# Recognition of a DUF4258 domain-containing protein by a helical minibinder

A phenylalanine carried on a loop was the landmark of this site on a bacterial DUF4258 domain-containing protein. The site also took in strands bearing isoleucine, valine, tyrosine and serine, and a helical stretch presenting a histidine and two arginines.

Target sequence: MTVKVHPHARERMRERGASENQVMKTVETGERFPAKFGRSGFRRNFVFDGVWRGKEYKTKQIEVYGVEEAANFIVISVVVKYF

Starting sequence of the 94-residue binder: SKKFSKKEIRQILREILKEAKAYFEANGGKVSEKKMMAYVKKLFKKHGVTEPNPDLLKAMAQMVKEGFSAETLEELVDYAFDFFMVFNPKYLNN

Structure prediction before any mutation:
Amino acid sequence: MTVKVHPHARERMRERGASENQVMKTVETGERFPAKFGRSGFRRNFVFDGVWRGKEYKTKQIEVYGVEEAANFIVISVVVKYF
Amino acid sequence: SKKFSKKEIRQILREILKEAKAYFEANGGKVSEKKMMAYVKKLFKKHGVTEPNPDLLKAMAQMVKEGFSAETLEELVDYAFDFFMVFNPKYLNN
């Protein structure tokens, strides 16, 4: 299954602090989970040990949502959580 | 066909989610996914989006059926916006 990132999703990744590498790893090696709205998502935690908006966090969690289209998975939306 | 700014698209999506939720609740939460998708499509047409993508319709219908609060509404608008931008770019004026 080939992962493709729509240009809009790539722009939103930059705004939310998710790298393309992190998104790819989330889809390729992350946990598939039953997402809201009758869709599946992929979720993976990453070591962060950093500062986001002036506050320290140990973990960055990436959730990736998209659609399966033949042999492709097209990334549409990415959510970033810190904890 | 009419074109919209990103801000207008977000507002349209917000209004549709609120109206669709009111419709769902008025029917006692007993509206099938197919009927919700049809209702959401009708709301899009009312706002000048005549050919909304079926995947967007399904996502918004599920948002309504799963429920949302005022606190989570903007998160859902962001999610619906991402789908809109991917599947319905012809309605964007910039």

All structures and effects on binding were computed, and none has been tested by experiment. Each design was made from, and compared with, the best binder so far, called the reference. Target residues are labelled as such; all others belong to the binder.

## Design 1

Helix 4 took four swaps: Thr72 to Glu, Leu76 to Phe, Phe83 to Ile and Phe87 to Met. Thr72 had no steady partner, Leu76 touched target Phe37, and the phenylalanines together covered target Arg39, Val67 and Ile76. Compared with the starting reference, this binder showed little change in predicted affinity. Glu72 paired with target Lys36, while Ile83 kept target Ile76 and Met87 kept target Val67, suggesting that other nonpolar side chains could serve there.

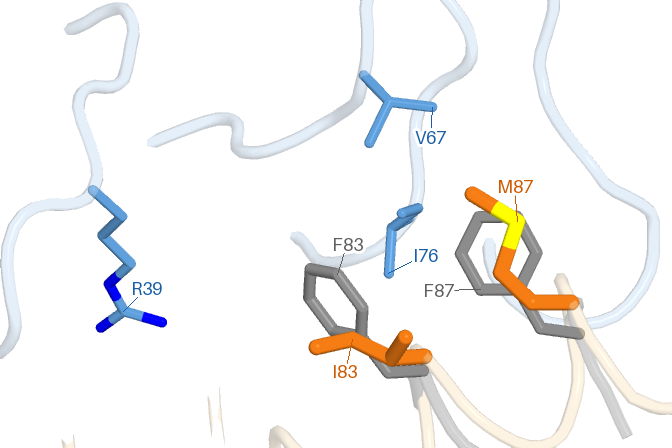
Phe83 to Ile and Phe87 to Met, with old side chains gray, new ones orange, and target Arg39, Val67 and Ile76 blue. Each close-up shows one of several predicted models, with close polar atoms joined by dashes; the description keeps to bonds found in a majority of the models.

## Design 2

Met85, which rested against target His8, was swapped to Thr. Interaction with the target was predicted to be essentially unaffected. Threonine reached the same histidine, so methionine's length seemed unnecessary.

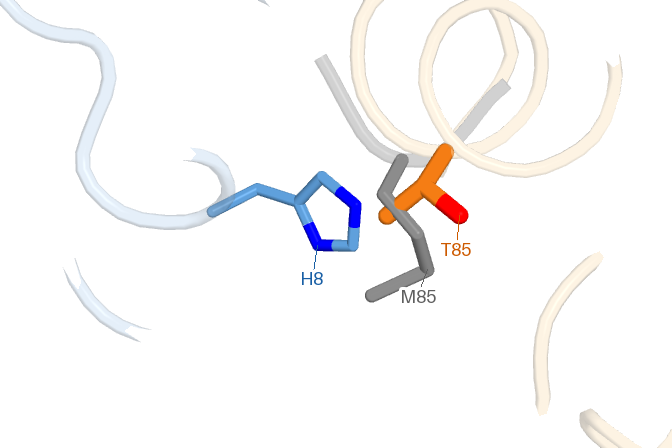
Met85 to Thr beside target His8.

## Design 3

The swaps were Glu66 to Ala, Asp82 to Leu, Phe83 to Asp and Phe87 to Tyr. Glu66, in helix 3, hydrogen-bonded to the backbone of target Phe37. Asp82, in helix 4, bonded to target His8, Arg12 and Ser77, and both phenylalanines touched target Ile76. Affinity was estimated to be far lower than the reference's. The binder could not be placed reliably. Losing polar bonds and putting charge against a nonpolar patch were both plausible causes.

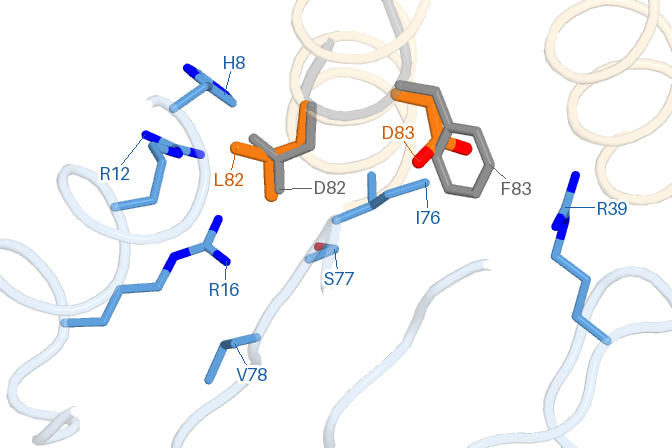
Asp82 to Leu and Phe83 to Asp, overlaid on the reference pose near target His8, Arg12, Ile76 and Ser77.

## Design 4

Asp55 to Ile and Lys65 to Leu in helix 3 accompanied Glu71 to Gly and Asp78 to Glu in helix 4. Asp55 had formed a salt bridge with target Arg39, and Asp78 with target Arg12 and Arg16; the others lacked steady contacts. Compared with the reference, the binder showed a gain in predicted affinity, and all four swaps were carried forward. Ile55 met target Val67, Glu78 retained target Arg12, and Ala70 reached target Phe37. Added nonpolar contact may have helped, though no single swap could be credited.

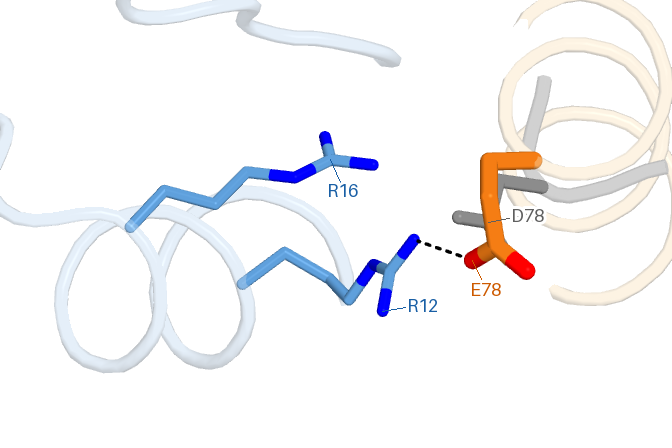
Asp78 to Glu beside target Arg12 and Arg16.

## Design 5

Asp82 to Asn was paired with Met85 to Asn. Both old residues touched target His8, and Asp82 also bonded to target Ser77, Arg12 and Arg16. Under this variant, interaction was predicted to be disfavoured. Asn85 hydrogen-bonded to target His8, but Asn82 held only a hydrogen bond to target Arg12. A neutral amide probably could not replace a carboxylate beside two arginines, although the second swap may have contributed.

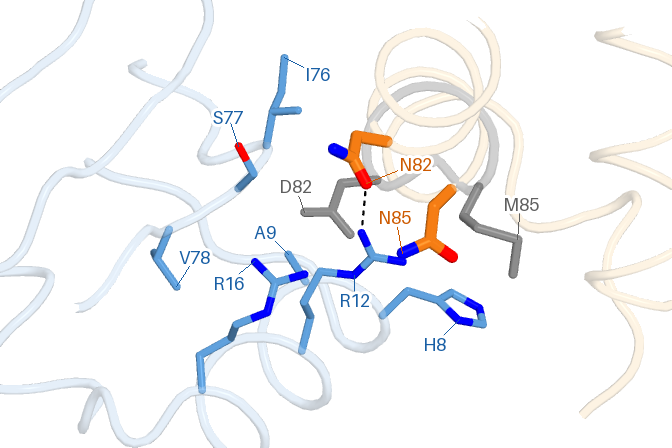
Asp82 to Asn and Met85 to Asn among target His8, Arg12, Arg16 and Ser77.

## Design 6

Helix 4 received Thr72 to Gln, Tyr79 to Ile, Phe81 to Tyr and Phe83 to Met. Thr72 had no regular contact; Tyr79 touched target Phe37, Tyr65 and Ser77, Phe81 met target His8 and Arg12, and Phe83 met target Arg39 and Ile76. Estimated affinity stayed close to the reference's. Ile79 added target Val79, while Met83 left target Ile76 for target Phe37. Gains and losses may have cancelled.

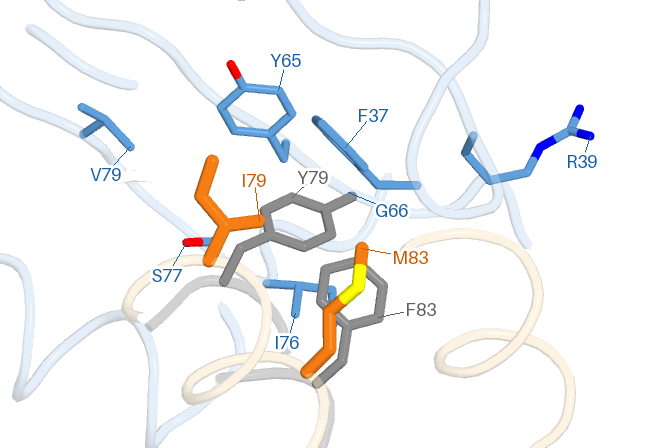
Tyr79 to Ile and Phe83 to Met with target Phe37, Tyr65, Ile76 and Val79.

## Design 7

Asp82 to Tyr changed only the residue linking the target's His8, Ser77 and helical arginines. Relative to the reference, the binder showed a loss of predicted affinity. Tyr82 engaged only target Arg12, and Glu78 lost its salt bridge to that arginine. The bulky, neutral ring apparently could not reproduce aspartate's polar network.

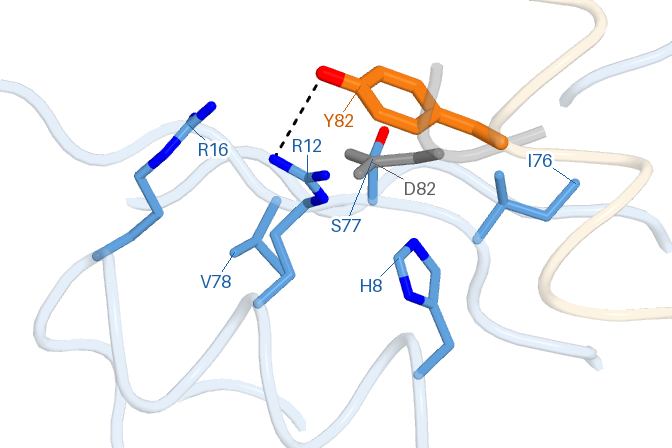
Asp82 to Tyr near target His8, Arg12, Arg16 and Ser77.

## Design 8

Phe83, lying against target Arg39 and Ile76, was swapped to Glu. Binding was expected to be disfavoured. Glu83 formed a salt bridge with target Arg39 and still touched target Ile76, but Tyr79 lost target Tyr65 and Ser77. The ion pair probably did not repay the cost of stripping water from a charge beside nonpolar surface.

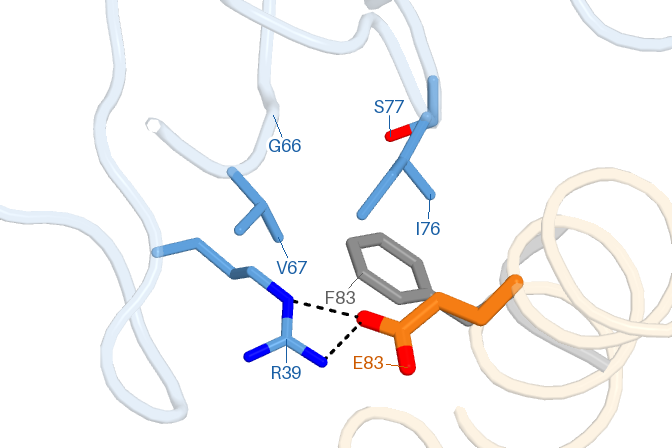
Phe83 to Glu beside target Arg39, Val67 and Ile76.

## Design 9

Glu66 to Trp replaced a residue hydrogen-bonded to the backbone of target Phe37 and Gly38. The variant's affinity was estimated to be near that of the reference. Trp66 found no lasting partner, which suggested that those loop hydrogen bonds contributed little overall.

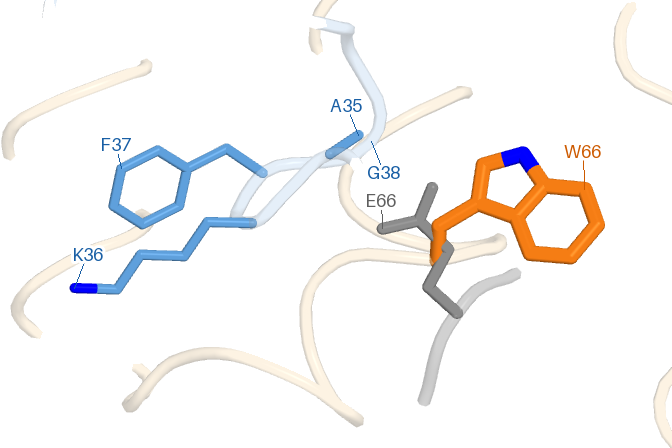
Glu66 to Trp beside target Lys36, Phe37 and Gly38.

## Design 10

Leu76, which leaned on target Phe37, was swapped to Phe. Against the reference, the binder showed no appreciable change in modelled affinity. The new ring made no steady target contact, and Ala70 also lost target Phe37, so this packing appeared dispensable.

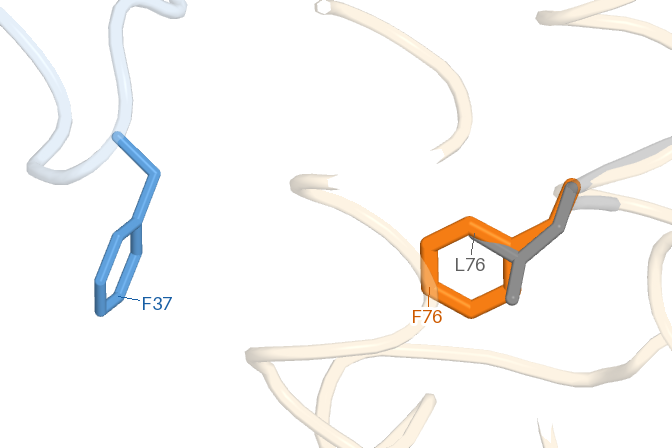
Leu76 to Phe with target Phe37.

## Design 11

Tyr79 to Glu and Phe83 to Ala replaced rings that together covered target Phe37, Arg39, Tyr65, Ile76 and Ser77. Interaction was predicted to be strongly disfavoured. No dependable arrangement of the complex emerged. A charge and a methyl group were presumably poor substitutes for so much hydrophobic surface.

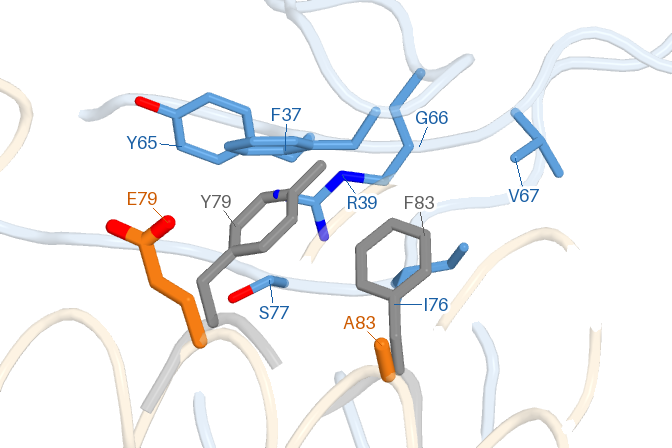
Tyr79 to Glu and Phe83 to Ala with target Phe37, Arg39, Tyr65 and Ile76.

## Design 12

Ala59 to Phe, in helix 3, came with Asp82 to Trp. Ala59 only grazed target Phe37, whereas Asp82 bonded to target His8, Arg12, Arg16 and Ser77. Estimated affinity fell far below the reference's. The binding geometry was uncertain, but either large ring could have crowded the interface, compounding the loss of the carboxylate.

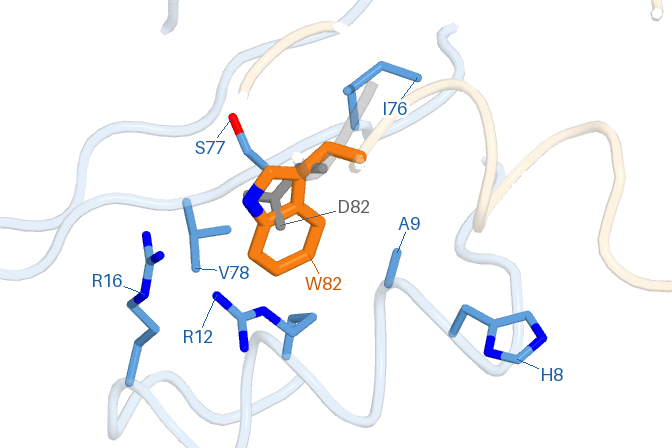
Asp82 to Trp near target His8, Arg12, Arg16 and Ser77.

## Design 13

Val86, in helix 4, nestled against target His6, His8 and Ile76 and was swapped to Lys. Compared with the reference, this binder showed a large loss of predicted affinity. The single change left it without a convincing placement, probably because a snug, partly nonpolar site could not accommodate a long, charged side chain.

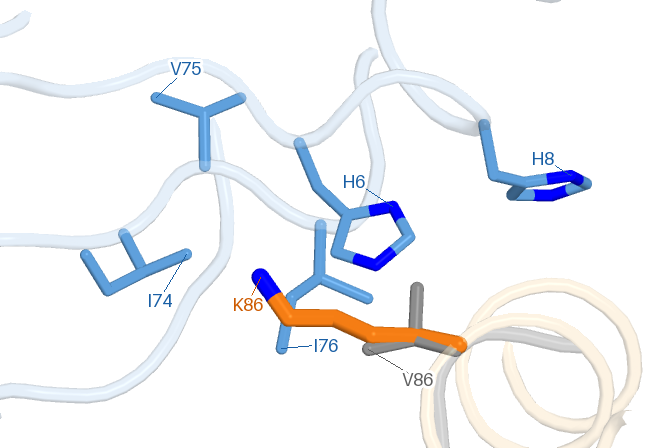
Val86 to Lys, overlaid on the reference pose beside target His6, His8 and Ile76.

## Design 14

The swaps were Tyr79 to Leu, Asp82 to Val, Met85 to Val and Val86 to Arg, along a helical face whose partners included target His6, His8, Arg12, Tyr65 and Ile76. Interaction was expected to be heavily disfavoured. No contacts could be assigned with confidence. Earlier single swaps pointed to the missing Asp82 and the positive charge at position 86 as likely causes.

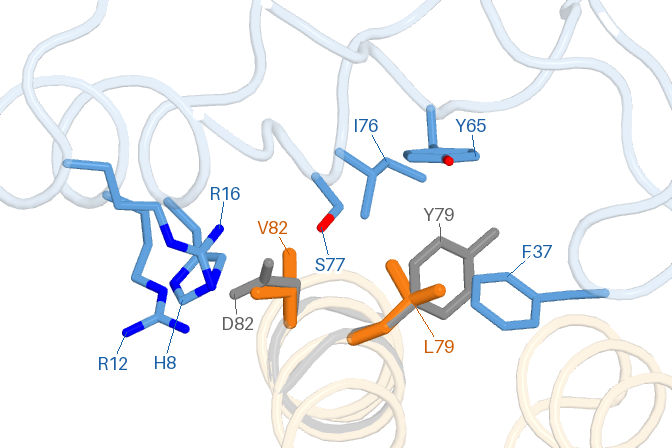
Asp82 to Val and Tyr79 to Leu, overlaid on the reference pose near target His8, Arg12, Tyr65 and Ser77.

## Design 15

Ala70 to Pro, early in helix 4, was combined with Leu92 to Val in a loop. Ala70 touched target Lys36 and Phe37, while Leu92 had no steady partner. Affinity was estimated to be higher than the reference's, and both swaps were kept. Neither new residue held a target contact, although Glu66 gained target Lys36 and Tyr79 gained target Arg39. Proline may have stiffened the start of the helix, but the contacts did not clearly explain the result.

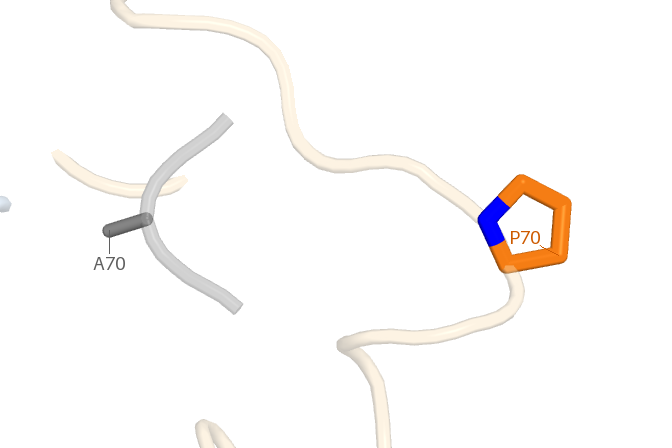
Ala70 to Pro, with the old binder laid onto the new pose and no target residue close enough to draw.

## Design 16

Glu66 to Asp and Phe81 to Tyr altered residues touching, respectively, the target's Phe37 loop and its His8 and Arg12. Predicted affinity was about unchanged from the reference. Asp66 preserved the backbone hydrogen bonds and Tyr81 kept both partners, consistent with the conservative chemistry of these swaps.

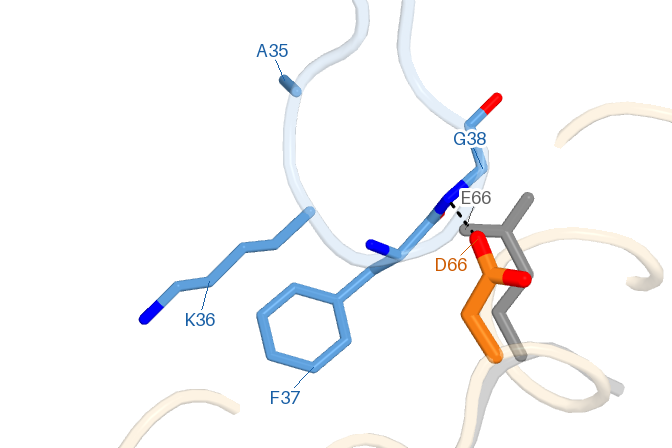
Glu66 to Asp beside target Lys36, Phe37 and Gly38.

## Design 17

Tyr79 to Thr accompanied Phe83 to Arg. Tyr79 had touched target Arg39, Tyr65 and Ser77, and Phe83 target Ile76. Under this variant, binding was predicted to be strongly disfavoured. Thr79 scarcely reached the target, and Arg83, despite hydrogen-bonding to the backbone of target Phe37, sat close to target Arg39. Lost packing and charge repulsion probably acted together.

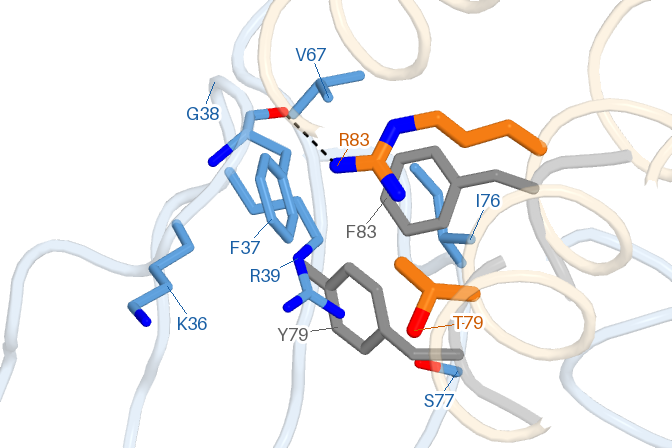
Phe83 to Arg and Tyr79 to Thr with target Phe37, Arg39, Ile76 and Ser77.

## Design 18

Tyr79, resting on target Arg39, Tyr65 and Ser77, was swapped to Ile on its own. Estimated affinity was higher than that of the reference, and the swap was retained. Ile79 lay against target Tyr65 and Val79, while Leu65 gained target Phe37 and Met63 and Leu76 lost it. The branched side chain probably fitted the strands better, an advantage that the other swaps or the earlier background may have masked in design 6.

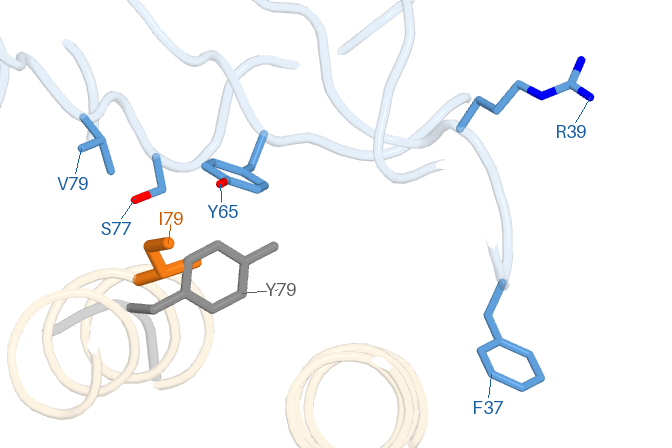
Tyr79 to Ile with target Arg39, Tyr65, Ser77 and Val79.

## What the target asked of a binder

Design 18 was the best overall, with a confidently modelled interface and a predicted standing far above the start. It carried Asp55 to Ile, Lys65 to Leu, Ala70 to Pro, Glu71 to Gly, Asp78 to Glu, Tyr79 to Ile and Leu92 to Val.

Final sequence: SKKFSKKEIRQILREILKEAKAYFEANGGKVSEKKMMAYVKKLFKKHGVTEPNPILLKAMAQMVLEGFSPGTLEELVEIAFDFFMVFNPKYVNN

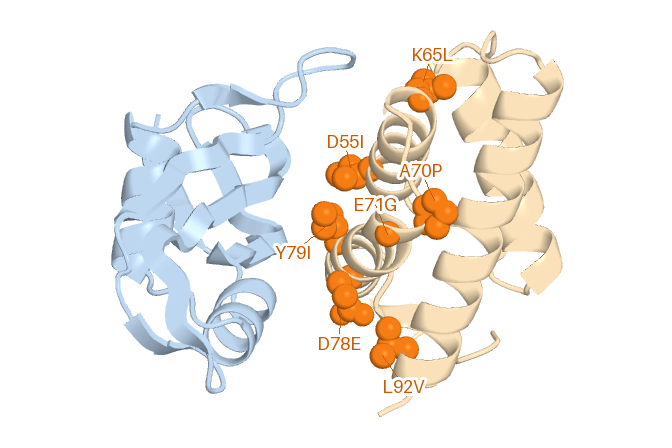
The final complex, with the target pale blue, the binder pale orange and side chains that differ from the start as orange spheres.

The predictions favoured an interface carried by helix 4. At its centre they preferred Asp82, a short carboxylate able to pair with target Arg12 and Arg16 while hydrogen-bonding to target His8 and Ser77, with an acid at position 78 sharing the arginines. Around it they favoured nonpolar side chains: Ile79 against target Tyr65 and Val79, a sizeable hydrophobic residue at 83 and another at 87 over the target's Val67 and Ile76 patch, and compact Val86 beside the target's histidines.

Positions 66 and 76, facing the target's conspicuous Phe37 loop, tolerated change, as did 81 and 85. The predictions argued against replacing Asp82 with neutral or bulky residues, placing either charge at 83, putting a long basic side chain at 86, or removing hydrophobic bulk from 79 and 83 together.